Designing a minibinder against Mycobacterium phosphatidylethanolamine-binding protein

Target, phosphatidylethanolamine-binding protein from Mycobacterium: MQFSCKGANVAPPLTWSSPAGAAELALVVDDPDAVGGLYVHWIVTGIAPGSGSTADGQTPAGGHSVPNSGGRQGYFGPCPPAGTGTHHYRFTLYHLPVALQLPPGATGVQAAQAIAQAASGQARLVGTFEG

Starting minibinder: DGLRTVEYNPKLIMKWFKKQGAKFEYELEVKYLDKNGKLKEYYFKIDENGKVKVYGVKEKDRKDVEKVLKKLSKRFGIDFEYELIYDSDYYYNQ

Folding the sequences together gives this model.
């Protein structure tokens, strides 16, 4: 099987702002068009509330990675199998009013769902990639 | 300035998407506290050309939405073209 990897497999630079009232921010990068369903490429929790920015490959300040759908901590860029069509690669930043408490061992989709349920607001960037 | 929303500045990541040959769309939940203390919520979708669709708008809110668009335009350094999607159209055309 041949893959069509995009970019240098390095997290892109981000710039954001956030209103008061967050205990932390969380970032989820996912692809809902993956063959097996929603695939989570990166989960960062504990991001310092308020405004921030990152350079290429940087984890947001205060943040730490939760294992992704592949079981790895850290960013895994879009790498869809060739011939699988259009994939929507979503970068979602969440405003969390209460410190996040994940179920023990939560990773991938489970962690992303818990974050989305806890959030009081979000911003989402969607890139469309061809496999 | 009344804005009570988490938001990306899309400038750098737009360049990253373009470098990959990707199209992009920015989806944003906007919460705006007006001068009377009333919290208003809108949903913005911004495409790679700077065209904005604003959802959740009531006719009486037009001026407030235009203020929000000006604030975001200034924050992002992007001139927006926009279209307002009123609540009746939103529900009816879903």
């Amino acid at each position: 099987m041949q893959f069509s990897c995009k970019g240098a497999n390095v997290a892109p630079p981000l710039t954001w702002s956030s209103p008061a009232g967050a205990a932390e921010l969380a970032l989820v990068v996912d692809d809902p068009d993956a063959v097996g369903g929603l695939y989570v490429h990166w989960i960062v929790t504990g991001i310092a509330p308020g405004s921030g920015s990152t350079a290429d490959g940087q984890t947001p300040a205060g943040g730490h990675s939760v294992p992704n759908s592949g079981g790895r901590q850290g960013y895994f860029g879009p790498c869809p199998p060739a011939g699988t069509g259009t994939h929507h690669y979503r970068f979602t930043l969440y405003h969390l009013p209460v410190a996040l408490q994940l179920p023990p061992g939560a990773t991938g989709v489970q962690a992303a769902q818990a974050i989305a349920q806890a959030a009081s607001g979000q911003a989402r960037l969607v890139g469309t990639f061809e496999g | 300035d009344g804005l009570r929303t988490v938001e990306y500045n899309p400038k750098l990541i737009m360049k990253w998407f373009k470098k990959q040959g990707a199209k992009f769309e920015y989806e944003l939940e906007v919460k705006y506290l007006d001068k009377n203390g009333k919290l208003k919520e809108y949903y913005f979708k911004i495409d790679e050309n700077g065209k904005v669709k604003v959802y959740g708008v009531k006719e009486k809110d037009r001026k407030d939405v235009e203020k929000v668009l000006k604030k975001l335009s200034k924050r992002f350094g992007i001139d927006f073209e926009y279209e307002l999607i009123y609540d009746s159209d939103y529900y009816y055309n879903q």

Every structure and binding outcome here is a prediction from a modeled interface, and none is a measurement.

What does E29T, in the binder's first strand, do to the starting design?

Prediction: E29T is computed to be unfavorable. E29 lies against target Q122 and shares a backbone hydrogen bond with it, whereas threonine only grazes Q122. The longer side chain may help hold this end of the strand in place. The starting design remains the parent, the best design so far, on which each variant is built.

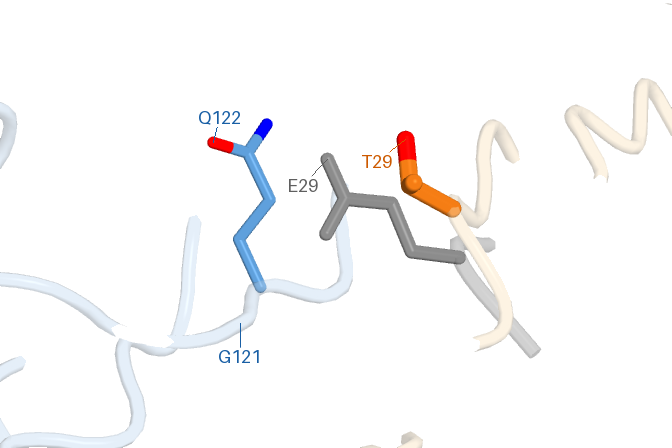
E29T beside target G121 and Q122, with the old side chain in gray, the new one in orange and target residues in blue. Only one of the repeated predictions is pictured each time, with dashes for its possible hydrogen bonds; only those that persist from model to model count as bonds in the text.

How does F24L, earlier in the same strand, compare with the parent?

Prediction: This mutation is predicted to weaken binding. Phenylalanine and leucine both rest against target L125, so the contacts alone do not explain the difference. A flat ring may fit the space better.

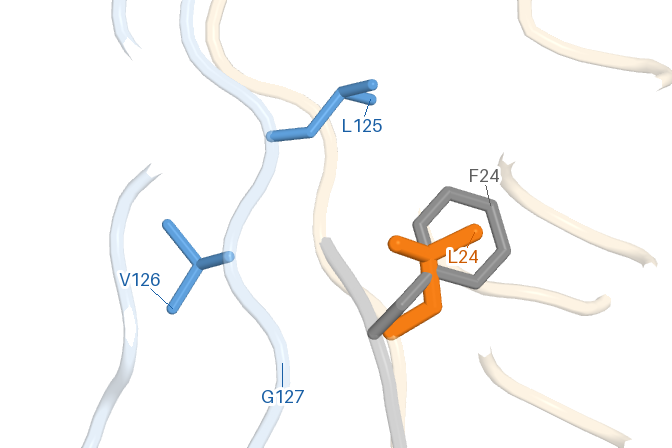
F24L with target L125, V126 and G127.

What happens with F17A, in the binder's first helix?

Prediction: Binding is predicted to weaken. The F17 ring reaches target F91, G127 and F129, while alanine makes no lasting contact. Binder L12 also loses target P13, and binder A22 loses F129, suggesting that the ring helps seat the surrounding structure.

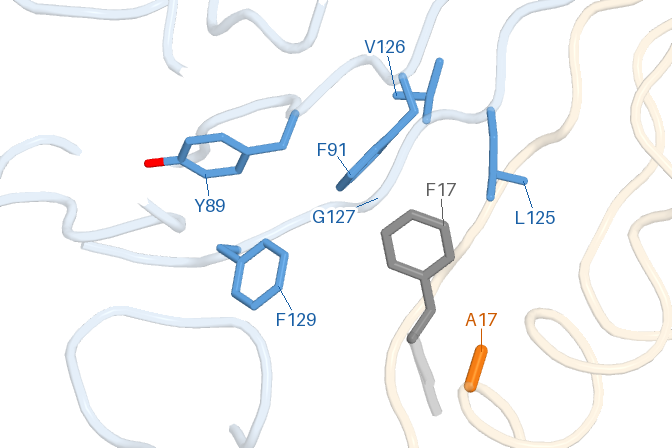
F17A with target residues including F91, G127 and F129.

And what of F17Y, which adds a hydroxyl to that ring?

Prediction: The variant is computed to be unfavorable. Tyrosine touches target V126 and G127 but gives up F91 and F129, and binder L12 again loses target P13. The polar hydroxyl may displace the ring from its aromatic partners.

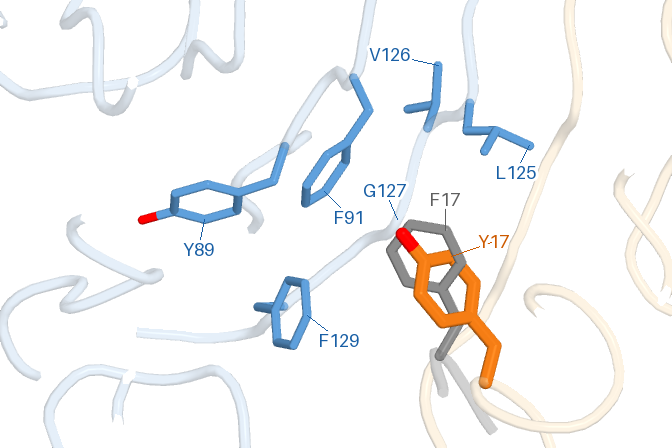
F17Y with target residues including F91, V126, G127 and F129.

How does V6A, in the binder's opening loop, fare?

Prediction: V6A is predicted to weaken binding. Valine nestles among target S18, L93, H95, G121 and Q122, and alanine keeps only S18. Removing the branched methyl groups probably leaves this hollow underfilled.

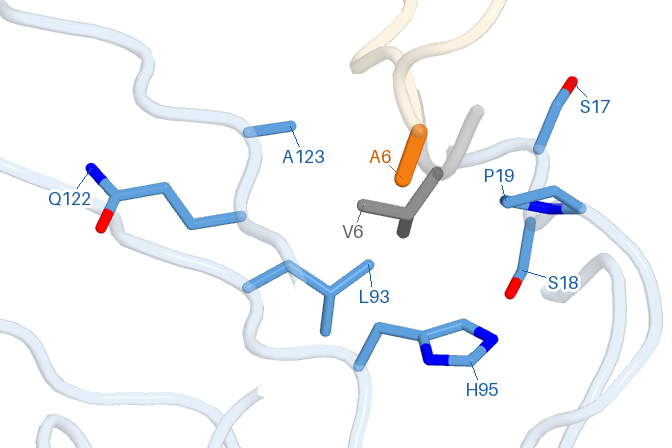
V6A with target residues including S18, L93, H95 and Q122.

What does F17I, a swap of one hydrophobic side chain for another, do in the helix?

Prediction: The swap is computed to be unfavorable. Isoleucine keeps no consistent contact with the target, where phenylalanine met F91, G127 and F129. This site seems to need the ring's reach and shape as well as its nonpolar character.

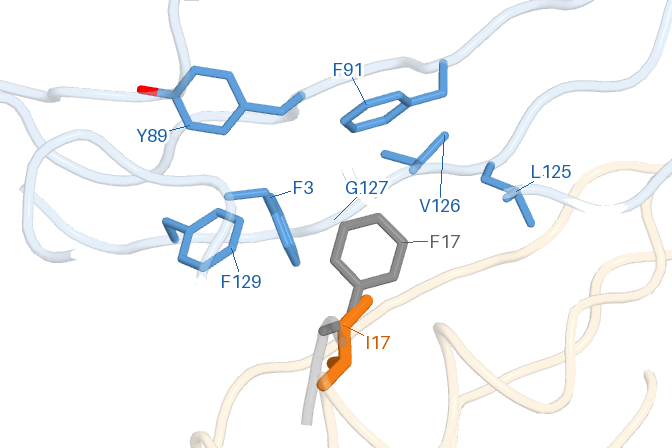
F17I with target residues including F91, G127 and F129.

What follows from Y8F, which removes a hydroxyl in the opening loop?

Prediction: Y8F is predicted to strengthen binding, and this variant becomes the parent. Y8 sits among target L14, F91, L93, A123 and L125 and hydrogen-bonds to the backbone of F91 and L93. Phenylalanine gives up those bonds but keeps the same neighbors and adds T92. Binder Y26 gains target A123, while binder L12 loses target P13. Burying a hydroxyl in this largely nonpolar pocket may cost more than its hydrogen bonds repay.

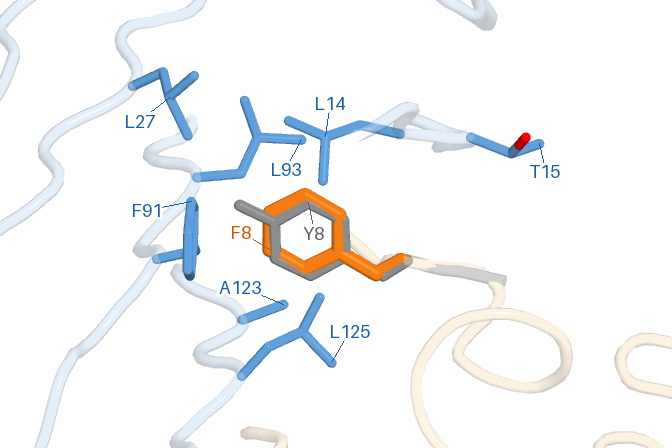
Y8F with target residues including L14, F91, L93, A123 and L125.

How does the same position respond to F8N?

Prediction: Binding is predicted to weaken greatly. With asparagine replacing the ring that filled the pocket around target F91, L93 and L125, the binder has no reliable modeled placement. Individual contacts cannot be interpreted, but a small polar amide is probably a poor match for these nonpolar walls.

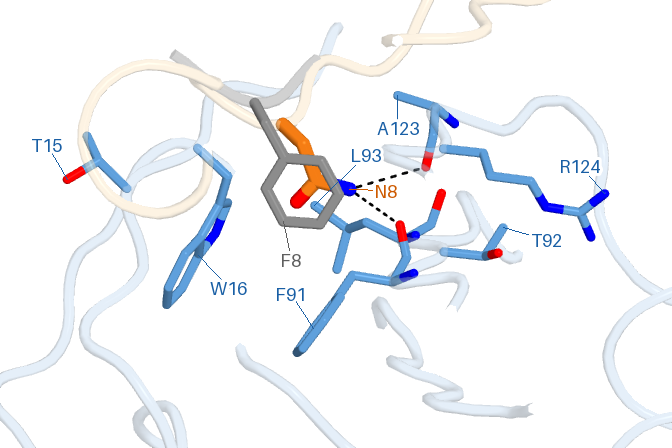
F8N with target residues including F91, T92, L93 and A123.

Back in the helix, what is the effect of F17V?

Prediction: F17V is computed to be strongly unfavorable. In the current parent, F17 touches target G127 and F129, and valine holds on to neither. Like alanine and isoleucine, it seems unable to span the gap from helix to target.

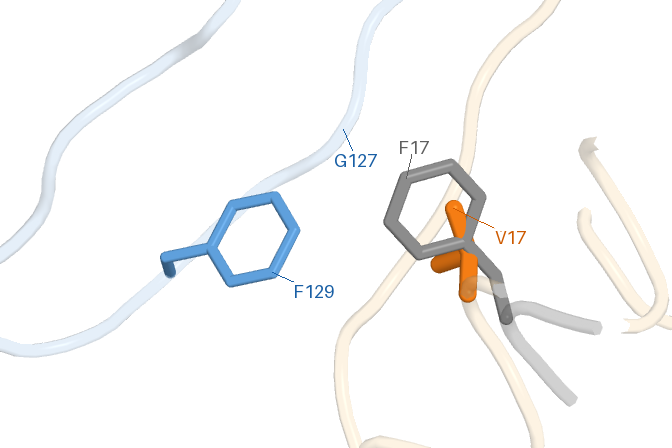
F17V with target G127 and F129.

What does F24I do in the first strand?

Prediction: It is predicted to weaken binding. Isoleucine still meets target L125, but other contacts shift: binder I13 gains target F91, binder F17 gains L125, and binder F8 loses L125. With leucine also disfavored, the ring at 24 may matter for its shape, though the contacts do not settle this.

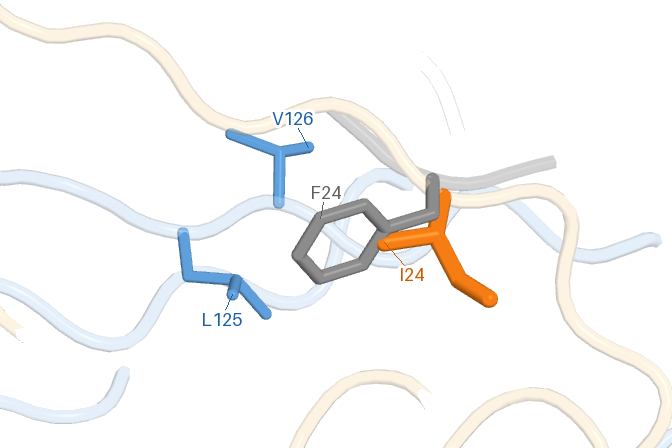
F24I with target L125 and V126.

How does V6N, which puts an amide in the opening loop, compare?

Prediction: This variant is computed to be unfavorable. Asparagine hydrogen-bonds to target S18 and stays against H95 and Q122, but loses L93 and G121. Binder Y26 loses target A123, while binder L12 regains target P13. The new bond apparently does not replace valine's nonpolar fit.

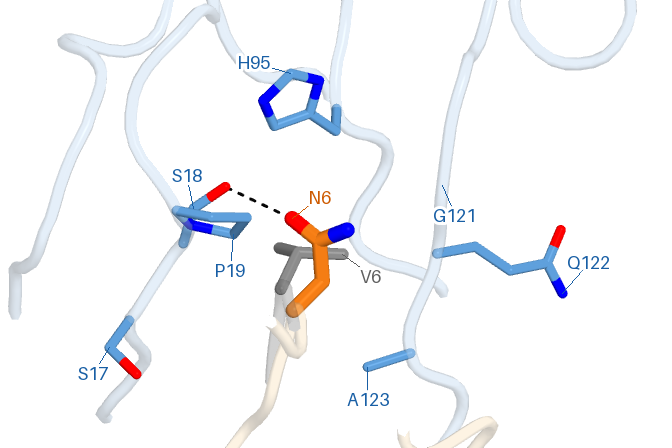
V6N with target residues including S18, H95, G121 and Q122.

What about T5G, one position earlier?

Prediction: T5G is computed to be roughly neutral, and the parent is kept. Threonine only skims target S17, S18 and P19, and glycine skims S17 and P19. Binder L12 picks up target P13 as binder V6 loses G121. The side chain at 5 appears to contribute little.

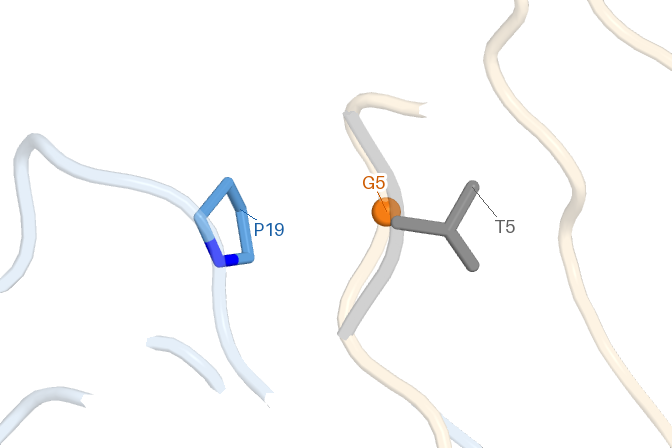
T5G beside target P19.

What happens with P10L, in the first helix?

Prediction: P10L is predicted to weaken binding sharply. Proline only brushes target L125, and leucine finds no stable contact. Binder V6 loses target G121 and F8 loses T92, while binder W16 gains target P12 and F17 gains L125. Direct contact hardly explains so large an effect. Proline's rigid backbone may set the junction between the helix and the loop carrying V6 and F8.

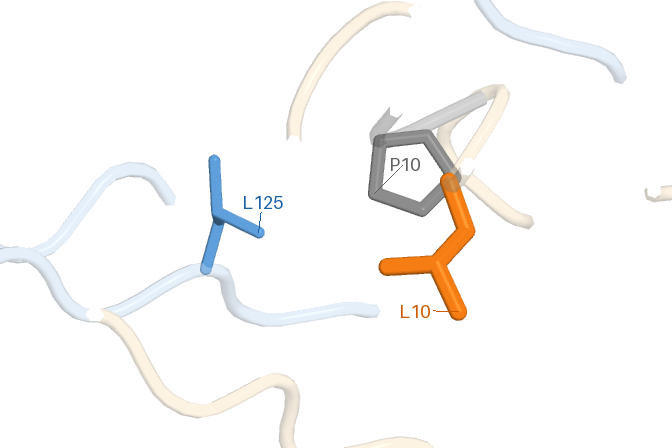
P10L beside target L125.

How does F8S, in the opening loop, fare?

Prediction: The mutation is computed to be highly unfavorable. Phenylalanine's contacts, from target L14 to F91 and L125, give way to a complex too uncertain to interpret. Together with F8N, this suggests that a large nonpolar side chain here anchors the binder.

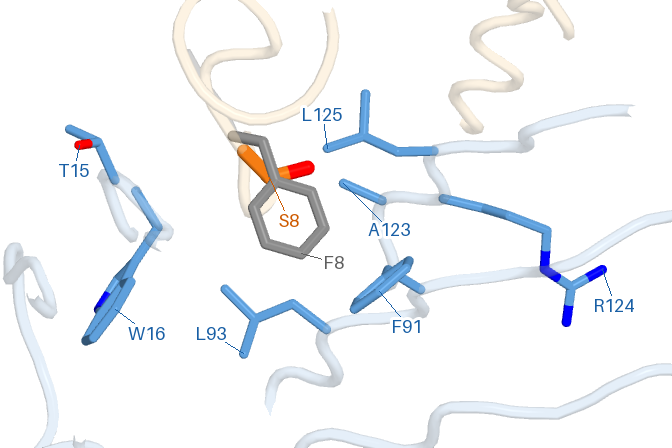
F8S with target residues including F91, L93, A123 and L125.

What does Y26A do in the middle of the first strand?

Prediction: Binding is predicted to weaken substantially. Tyrosine covers target A123, R124 and L125, whereas alanine makes only glancing contact with R124 and L125. Binder V6 also loses target G121 and Q122, although binder F8 gains R124 and L12 gains P13. The ring probably both covers the target strand and supports the nearby binder loop.

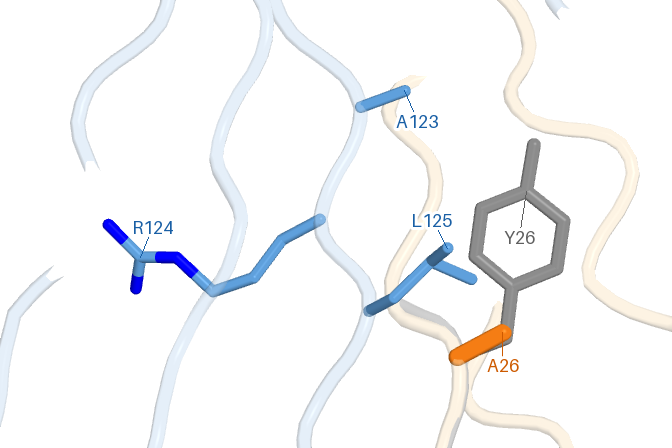
Y26A with target A123, R124 and L125.

What is the effect of E7S, between binder V6 and F8?

Prediction: E7S is computed to be favorable and joins Y8F in the parent. Glutamate and serine make the same backbone hydrogen bond with target S17, so the contacts do not account for the gain. A small, uncharged side chain may simply be easier to accommodate here.

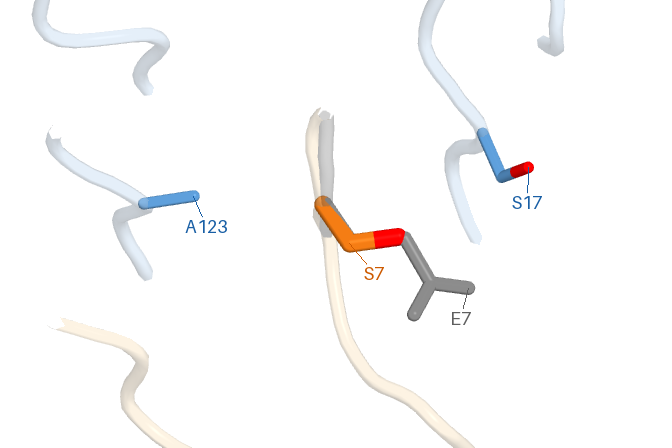
E7S with target S17 and A123.

How does Y26L compare with this parent?

Prediction: Y26L is predicted to weaken binding. Leucine keeps target L125 but loses A123 and R124. Binder S7 and R75 gain hydrogen bonds to target S17, and binder A22 gains F129, without making up the difference. As with alanine, the likely problem is less coverage than the ring provides.

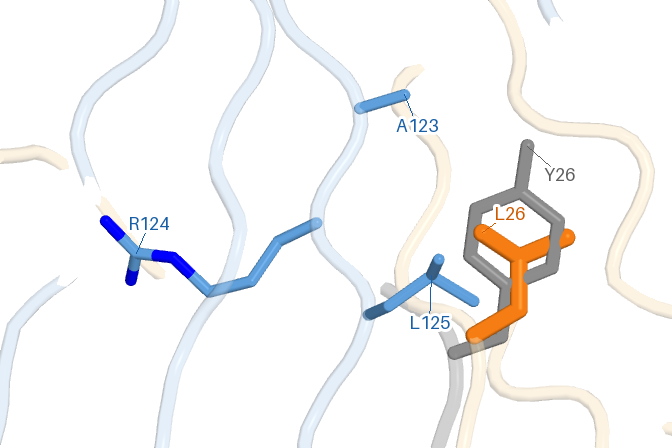
Y26L with target A123, R124 and L125.

What does I13A do in the first helix?

Prediction: The mutation is predicted to strengthen binding and is carried forward. Alanine touches target L125 just as isoleucine did, and binder E29 recovers the backbone hydrogen bond to target Q122 seen in the starting design. A smaller side chain may let the helix and strand settle more comfortably against the target.

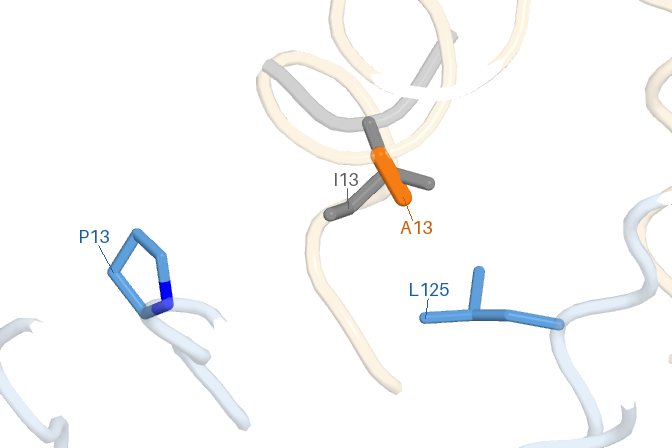
I13A with target P13 and L125.

The best design overall carries E7S, Y8F and I13A. Its modeled interface is confident, and it is predicted to bind far more strongly than the starting design.

Final minibinder: DGLRTVSFNPKLAMKWFKKQGAKFEYELEVKYLDKNGKLKEYYFKIDENGKVKVYGVKEKDRKDVEKVLKKLSKRFGIDFEYELIYDSDYYYNQ

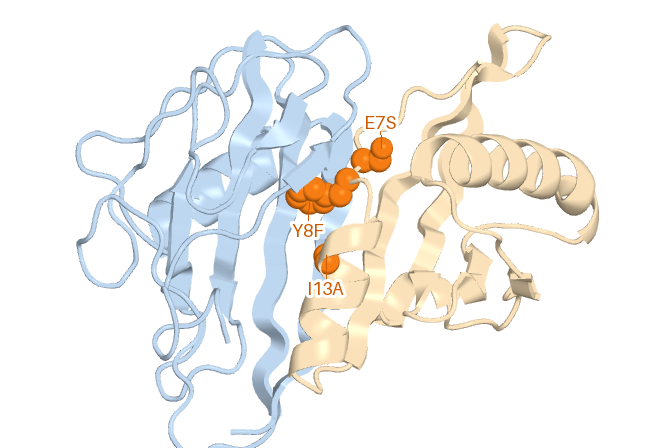
The final complex, with the target in pale blue, the binder in pale orange and the side chains at 7, 8 and 13 as orange spheres.

So what does this target want from a binder? The predictions favor a strand running along its edge, with binder K23, E25, E27 and E29 making backbone hydrogen bonds to target T128, V126, R124 and Q122. Glutamate is preferred to threonine at 29. The opening loop adds backbone bonds from binder S7 and N9 to target S17 and T15.

Around that framework, the predictions favor well-fitted nonpolar and aromatic side chains. Binder position 8 does best with phenylalanine, in the pocket formed by target L14, F91, L93, A123 and L125. Position 17 prefers phenylalanine against target F91, G127 and F129, position 24 phenylalanine against L125, and position 26 tyrosine across A123 to L125. Valine suits position 6, beside target L93 and H95. Small side chains are favored at 7 and 13 and proline at 10, while position 5 tolerates glycine.

The changes to avoid, by these predictions, are small polar residues at 8, alanine or asparagine at 6, leucine at 10, a hydroxyl on the ring at 17, and aliphatic replacements for the rings at 17, 24 and 26.